# Designing a nanobody against UPF0102 protein FHR99_001325

The target is the gammaproteobacterial UPF0102 protein FHR99_001325.

Target sequence: MRRKATAANRTQFGNFVEEQTCRWLTQQGVHILERNFRCRSGEIDIIGRHRGFLVFIEVRFRRSNRYGGAAASVDARKQLKLAKAAQFFLLRHRALQNAACRFDVIAVSGKNVQPGSDQLEFDWHRAAFSLDDISHAF

Starting nanobody, numbered sequentially: QVQLVESGGGLVQPGGRLRLSCAASGFTRSFILIQWYRQSPGTERELVAAIITDDDDTDYGDSVKGRFTISRDNAKTTVYLEMNSLKPEDTATYYCSAKLLSTRYWGRGTQVTVSS

Folding the sequences together gives this model.
Amino acid sequence: MRRKATAANRTQFGNFVEEQTCRWLTQQGVHILERNFRCRSGEIDIIGRHRGFLVFIEVRFRRSNRYGGAAASVDARKQLKLAKAAQFFLLRHRALQNAACRFDVIAVSGKNVQPGSDQLEFDWHRAAFSLDDISHAF
Amino acid sequence: QVQLVESGGGLVQPGGRLRLSCAASGFTRSFILIQWYRQSPGTERELVAAIITDDDDTDYGDSVKGRFTISRDNAKTTVYLEMNSLKPEDTATYYCSAKLLSTRYWGRGTQVTVSS
């Protein structure tokens, strides 16, 4: 019997994955600043500090990594939305405006993972993309 | 190439007004964070005002809130700083800065002097 996930089930699972990702990131030396930042132009899953960088982190979950977990790829539209949301974050946080910025992707996966499971695998793609040099965007 | 050109500085009496302009060119994106900073001799640069050119979200330094207003023209090529109720402590070199994520550009600055 196939059962479609309800909106509540997807939200609960998404919250679980994000929470576990934040715990894992903290163990990796990331200081979490904010979660689920939203503005009119986009959203950012996790914002933190890592090794002198202000890091904007996208969390991607894959049910299967059979083909090497290519979840690190973020399309150009999503990249632009993330960059725009990062600018709004910087506007609101004066003390951070001189920080070097970085965009990371965390691919989260696992076999037979269910809500409440602690057997997630994390693949951290630091500096997965950059829009820093806008004058060369041709 | 990116260029930031400030203008509108000068000498003004206490209580007076000035409008600074920052002409920004060479950007291919419309969501640039444009900021005014100021620096007096012997001090660190201080943020005065900020705006994202894609919309009208703004921020102000505490010492100028209520007296200064940042705005932009409809073409989004010029950002203004309207300075009212000027005080001697507002005397400084005012710099325009553009920030797109990790990249920051600076103008050359314009002098504002508030003196009797």
């Amino acid at each position: 019997m196939r059962r479609k996930a309800t909106a509540a089930n997807r939200t609960q699972f998404g919250n679980f994955v994000e929470e576990q990702t934040c715990r894992w990131l903290t163990q990796q030396g990331v200081h979490i600043l904010e979660r689920n930042f939203r503005c009119r132009s986009g959203e950012i899953d996790i914002i933190g500090r890592h090794r002198g960088f202000l890091v904007f982190i996208e969390v991607r979950f894959r049910r299967s990594n059979r083909y090497g977990g290519a979840a690190a790829s973020v399309d150009a539209r999503k990249q632009l939305k993330l960059a725009k949301a990062a600018q709004f974050f910087l506007l609101r946080h004066r003390a951070l405006q001189n920080a070097a910025c970085r965009f990371d992707v965390i691919a989260v996966s696992g076999k037979n993972v269910q809500p409440g499971s602690d057997q997630l695998e994390f693949d951290w793609h630091r500096a997965a993309f950059s829009l820093d040099d806008i004058s060369h965007a041709f | 190439q990116v260029q930031l050109v400030e203008s509108g500085g000068g000498l003004v009496q206490p209580g007076g007004r000035l409008r600074l302009s920052c002409a920004a060119s060479g950007f291919t994106r419309s969501f640039i964070l444009i900021q005014w900073y100021r620096q007096s001799p012997g001090t660190e640069r201080e943020l005065v005002a900020a705006i994202i050119t894609d919309d009208d979200d703004t921020d102000y330094g505490d010492s100028v809130k209520g007296r200064f207003t940042i705005s932009r023209d409809n073409a989004k090529t010029t950002v203004y700083l309207e300075m009212n109720s000027l005080k001697p402590e507002d005397t400084a070199t005012y710099y325009c800065s553009a920030k797109l994520l990790s990249t920051r550009y600076w103008g050359r600055g314009t002098q504002v002097t508030v003196s009797s």

All structures and outcomes here are computed, and none comes from a binding experiment.

## 1. Alanine in place of Ile52

Problem: The binder's Ile52, in CDR2, packs against target Gln87, Phe88 and Leu91. Indicate whether alanine here raises, lowers or preserves predicted binding.

Solution: It lowers predicted binding sharply, and no reliable pose emerges. Alanine is probably too short to cover this largely hydrophobic helical surface.

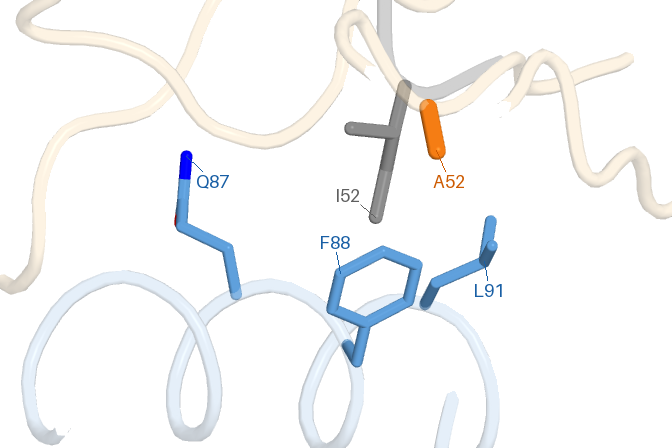
Alanine (orange) in place of Ile52 (gray), overlaid on the parent's pose, with target Gln87, Phe88 and Leu91 (blue). In every panel, a dashed line is a polar contact in that particular model; the text follows the consensus of the predictions, so the two can differ.

## 2. Asparagine in place of Leu100

Problem: Leu100, in the binder's CDR3, only grazes target Gln87 and Leu131. Is asparagine here predicted to be a gain-of-affinity substitution?

Solution: No, predicted affinity falls steeply. The mutant cannot be placed with confidence. Such light contacts hardly explain this, so leucine may also help shape CDR3.

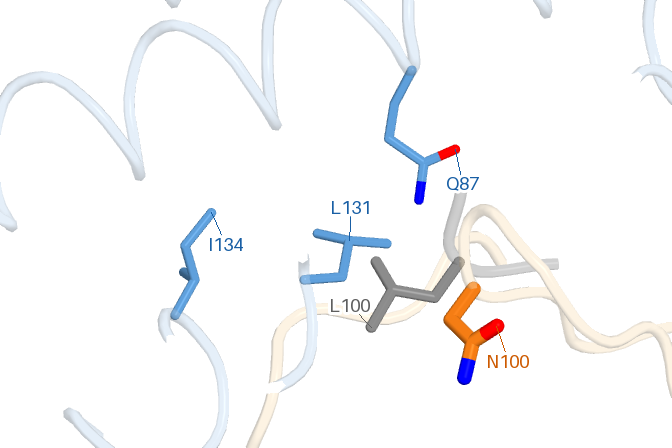
Asparagine in place of Leu100, with target Gln87, Leu131 and Ile134.

## 3. Histidine in place of Phe27

Problem: The binder's Phe27, in CDR1, makes no lasting contact with the target. Is histidine tolerated without loss of predicted affinity?

Solution: No, much of the predicted affinity is lost, and the pose becomes uncertain. Contacts offer no explanation, but a more polar ring may support CDR1 less well.

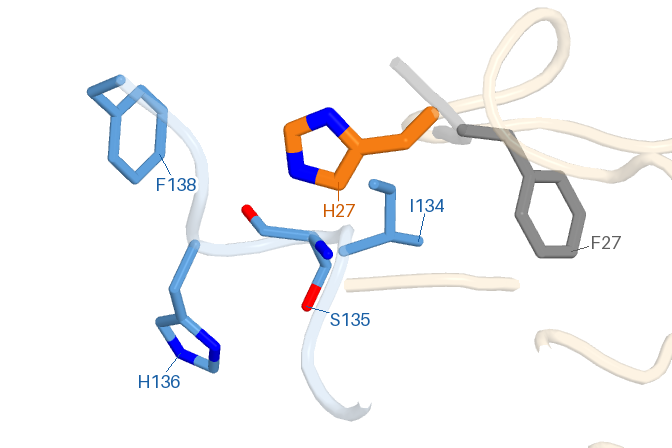
Histidine in place of Phe27, overlaid on the parent's pose, with target Ile134, Ser135, His136 and Phe138.

## 4. Serine in place of Arg104

Problem: Arg104, in the binder's CDR3, brushes target Gln97 and Asn98. Does serine leave modelled binding intact?

Solution: No, it impairs modelled binding. Serine holds no steady contact, and binder Lys99 stops packing against target Gln97. Arginine's long reach and guanidinium tip may suit this polar edge.

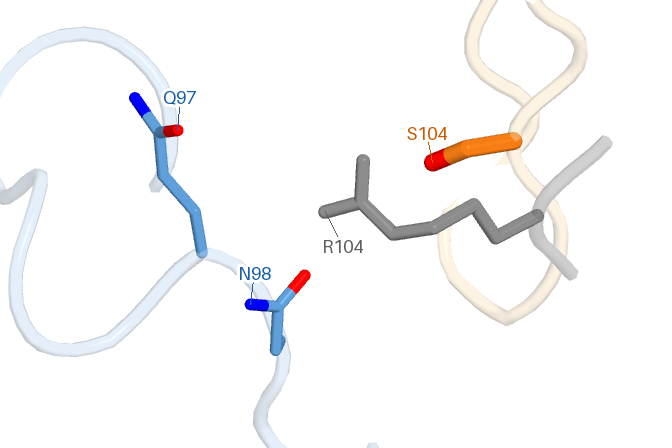
Serine in place of Arg104, with target Gln97 and Asn98.

## 5. Isoleucine in place of Leu101

Problem: The binder's Leu101, in CDR3, rests against target Gln87, Phe103 and Leu131, and makes a backbone hydrogen bond to Gln87. Does isoleucine make this a weaker predicted binder?

Solution: No, a stronger one is predicted. Isoleucine keeps those contacts and adds target Ala83, Ala86 and Cys101. Its earlier branch point seems to fit the hydrophobic pocket between helix and strand better. This mutant becomes the parent sequence.

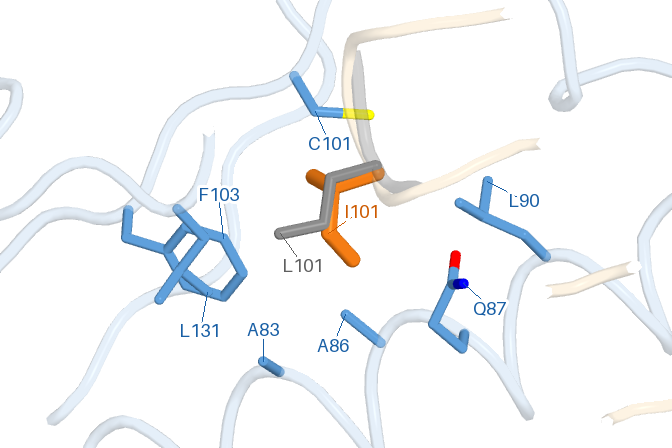
Isoleucine in place of Leu101, with target Ala83, Ala86, Gln87, Cys101, Phe103 and Leu131.

## 6. Aspartate in place of Tyr105

Problem: Tyr105, in the binder's CDR3, has no steady target contact. Predict the outcome of aspartate here on complex formation.

Solution: Complex formation is predicted to be disfavoured. Aspartate makes no steady contact either, while binder Arg29 leaves target Ile134 and binder Thr58 loses its backbone hydrogen bond to target Arg92. The effect looks indirect, perhaps through loop shape.

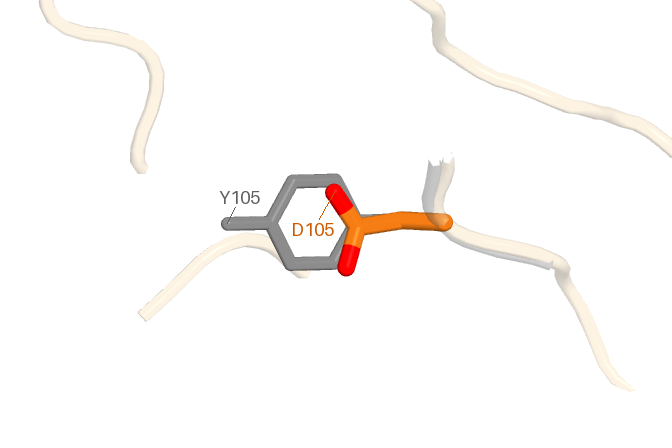
Aspartate in place of Tyr105, with the parent overlaid on the new pose and no target residue near enough to draw.

## 7. Tyrosine in place of Ser102

Problem: The binder's Ser102, in CDR3, hydrogen-bonds to the backbone of target Cys101. Indicate whether tyrosine raises, lowers or preserves predicted binding.

Solution: It lowers predicted binding greatly. Tyrosine gives up that bond and lies against target Ser130. Binder Asp55 gains a backbone hydrogen bond to target Arg40, but the binder's Arg29, Phe31 and Lys99 each lose an interaction. The ring is probably too bulky for serine's place beside the strand.

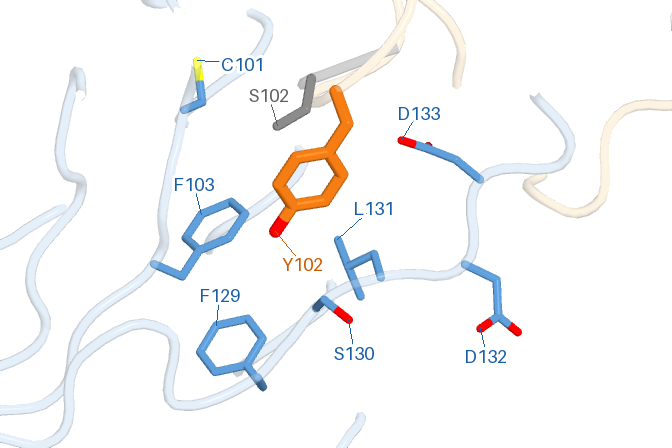
Tyrosine in place of Ser102, with target Cys101, Phe103, Ser130 and Leu131.

## 8. Isoleucine in place of Ala50

Problem: Ala50, in the binder's CDR2, just reaches target Leu91. Is isoleucine predicted to be a gain-of-affinity substitution?

Solution: No, it greatly reduces predicted affinity, leaving no dependable pose. The larger side chain may crowd Leu91 or neighbouring binder residues.

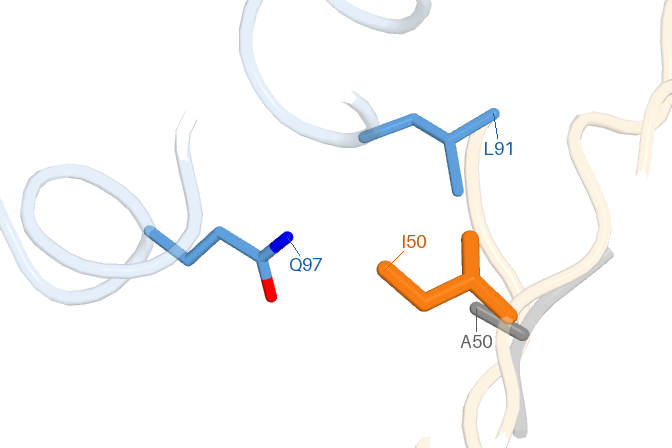
Isoleucine in place of Ala50, overlaid on the parent's pose, with target Leu91 and Gln97.

## 9. Leucine in place of Lys99

Problem: The binder's Lys99, in CDR3, packs against target Gln97, hydrogen-bonds to that residue's backbone, and makes a backbone hydrogen bond to target Gln87. Is leucine tolerated without loss of predicted affinity?

Solution: Yes, and predicted affinity even improves. Leucine keeps the packing and the Gln87 bond but drops the bond to Gln97. Binder Leu33 now reaches target Leu90, while binder Arg29 leaves target Ile134. A neutral, hydrophobic side chain probably suits these surroundings better than a charged one. The substitution joins Ile101 in the parent sequence.

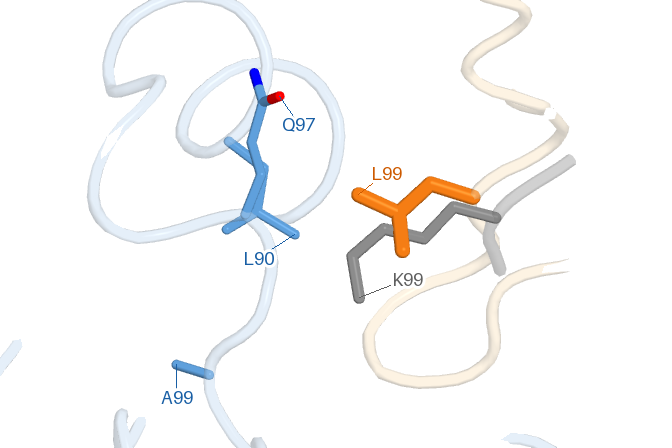
Leucine in place of Lys99, with target Leu90, Gln97 and Ala99.

## 10. Lysine in place of Arg104

Problem: In the current parent sequence, binder Arg104 hydrogen-bonds to target Asn98. Does lysine leave modelled binding intact?

Solution: No, modelled binding suffers. Lysine bonds to target Gln97 instead. Binder Arg29 gains contact with target Ser135, but binder Asp55 loses target Arg40 and Phe88, and binder Asp57 loses its salt bridge to target Arg92. Positive charge alone apparently cannot replace arginine's geometry.

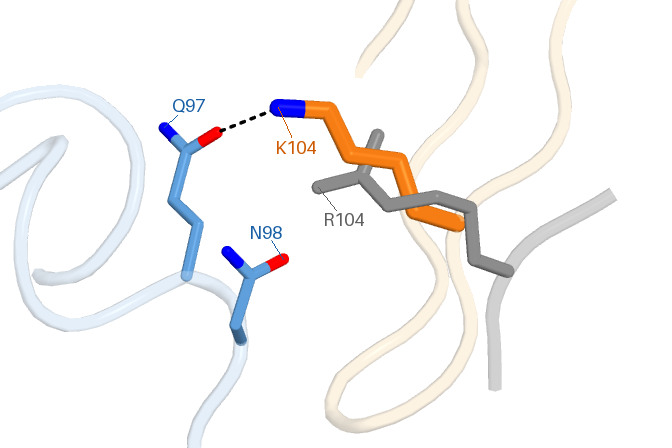
Lysine in place of Arg104, with target Gln97 and Asn98.

## 11. Tyrosine in place of Arg104

Problem: Binder Arg104 has its hydrogen bond to target Asn98. Does tyrosine here make the nanobody a weaker predicted binder?

Solution: Yes, it is predicted to be weaker. The ring packs against target Arg94 and Gln97, and the pose shifts. Binder Leu33 and Gln35 find new packing, but hydrogen bonds from binder Phe31 to target Gln87 and binder Gln35 to target Gln97 disappear. Like serine and lysine, tyrosine misses Asn98, which may matter for positioning the binder.

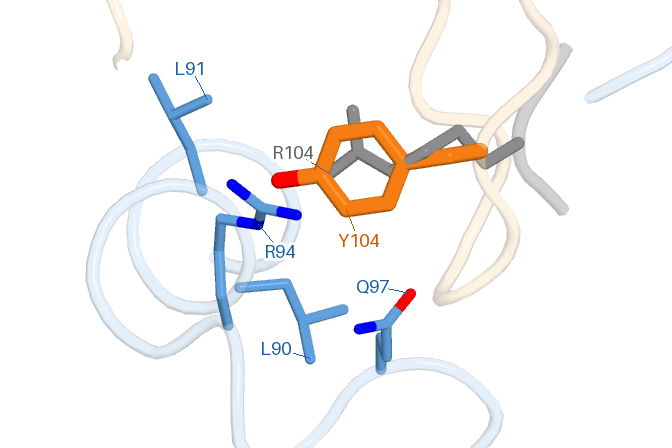
Tyrosine in place of Arg104, with the parent overlaid on the new pose and target Leu90, Leu91, Arg94 and Gln97.

## 12. Arginine in place of Phe31

Problem: The binder's Phe31, in CDR1, covers target Leu80, Ala83, Lys84, Gln87 and Leu131, with a backbone hydrogen bond to Gln87. Predict the outcome of arginine on complex formation.

Solution: Complex formation is predicted to be strongly disfavoured, and no convincing pose remains. Arginine likely fails because it brings positive charge to a largely nonpolar patch beside Lys84.

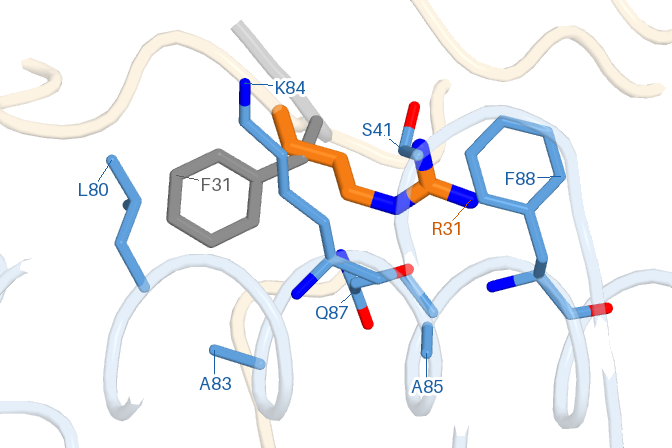
Arginine in place of Phe31, overlaid on the parent's pose, with target Leu80, Ala83, Lys84 and Gln87.

## 13. Glutamate in place of Asp59

Problem: Asp59, in the binder's CDR2, forms a salt bridge with target Arg94. Indicate whether glutamate raises, lowers or preserves predicted binding.

Solution: It lowers predicted binding. Glutamate pairs with target Arg92 instead and packs against it and Leu91, while binder Arg29 gains target Leu131 and Asp132. The extra methylene seems to steer the charge away from its better partner.

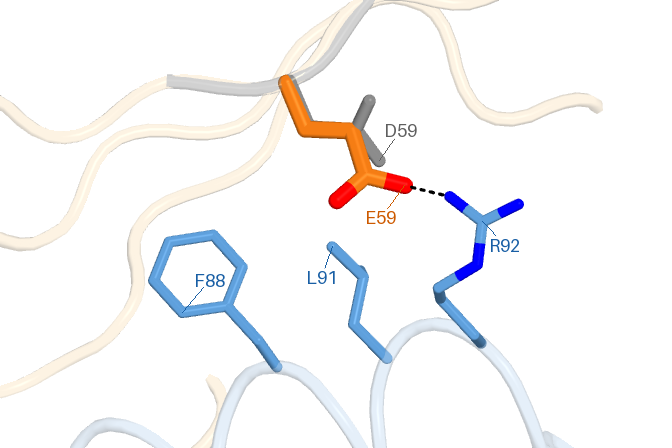
Glutamate in place of Asp59, with the parent overlaid on the new pose and target Phe88, Leu91 and Arg92.

## 14. Threonine in place of Asp55

Problem: The binder's Asp55, in CDR2, forms a salt bridge with target Arg40 and touches target Phe88. Is threonine predicted to be a gain-of-affinity substitution?

Solution: Yes, predicted affinity improves. Threonine's contact is a backbone hydrogen bond to Arg40. Binder Asp57 gives up target Arg92 and pairs with Arg40. Removing one charge from this acidic loop may ease repulsion within it. The substitution enters the parent sequence.

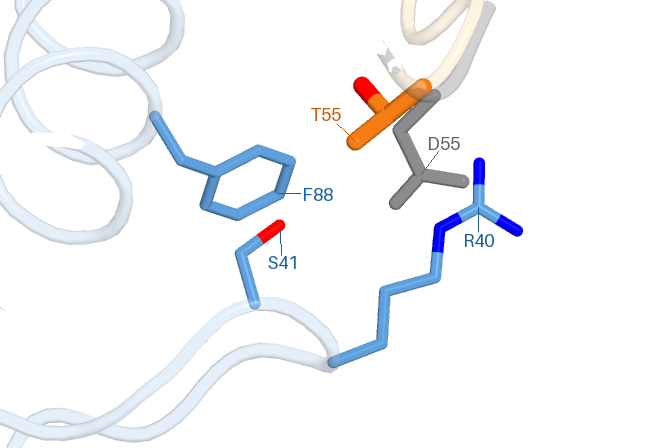
Threonine in place of Asp55, with target Arg40, Ser41 and Phe88.

## 15. Glutamate in place of Arg29

Problem: Arg29, in the binder's CDR1, hydrogen-bonds to the backbone of target Leu131 and lies against target Ser135. Is glutamate tolerated without loss of predicted affinity?

Solution: No, the predicted loss is large. Glutamate only skims target Leu80 and Ile134, and the pose shifts, rearranging contacts of binder Leu33, Leu47, Thr55 and Leu99. A carboxylate cannot donate arginine's hydrogen bond and may be repelled by target Asp132 and Asp133.

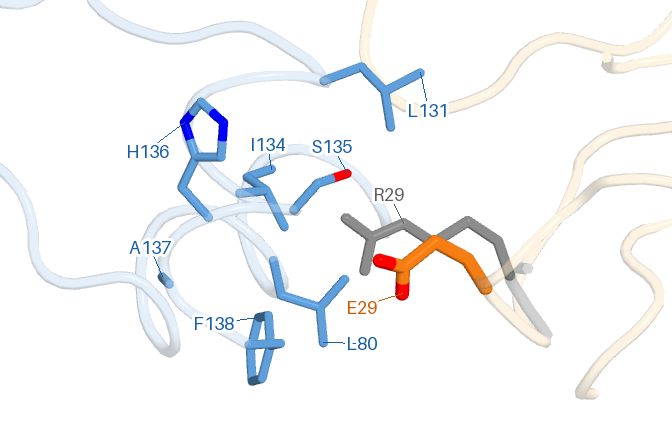
Glutamate in place of Arg29, with target Leu80, Leu131, Ile134 and Ser135.

## 16. Methionine in place of Thr103

Problem: The binder's Thr103, in CDR3, has no consistent target contact. Does methionine leave modelled binding intact?

Solution: Yes, modelled binding is essentially untouched. Methionine merely brushes target Asp132, suggesting that this side chain contributes little. The parent sequence keeps threonine.

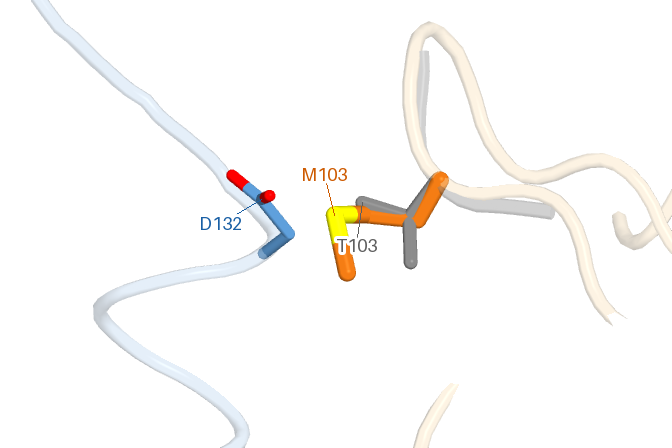
Methionine in place of Thr103, with target Asp132.

## What the predictions favour

The best design is mutant 14, carrying Thr55, Leu99 and Ile101. It has a confidently modelled interface and is predicted to bind far better than the starting nanobody.

Final sequence: QVQLVESGGGLVQPGGRLRLSCAASGFTRSFILIQWYRQSPGTERELVAAIITDTDDTDYGDSVKGRFTISRDNAKTTVYLEMNSLKPEDTATYYCSALLISTRYWGRGTQVTVSS

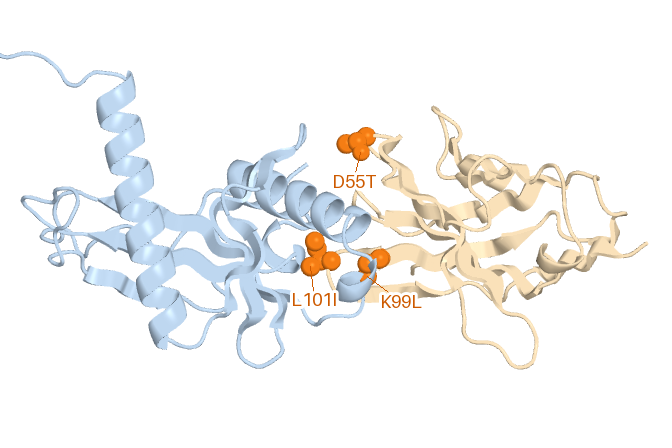
The final complex, with the target pale blue, the binder pale orange and the substituted side chains as orange spheres.

The predictions favour hydrophobic coverage of the target helix from Leu80 to Leu91: phenylalanine at binder position 31, isoleucine at 52, leucine at 99 and 100, and isoleucine at 101, which also reaches the neighbouring strand. Target Gln87 takes backbone hydrogen bonds from binder residues 31, 99 and 101.

Around that core, the models pair binder Asp54, Asp57 and Asp59 with target Lys84, Arg40 and Arg94, respectively. They prefer neutral threonine at binder position 55, and arginine at 29 and 104 for hydrogen bonds to the target's Leu131 backbone and Asn98.

On the binder, the predictions argue against bulk at 50 and 102, a shortened side chain at 52, a lengthened acid at 59, polar or charged replacements at 31 and 100, and charge reversal at 29. They also favour keeping Phe27 and Tyr105, although neither steadily touches the target.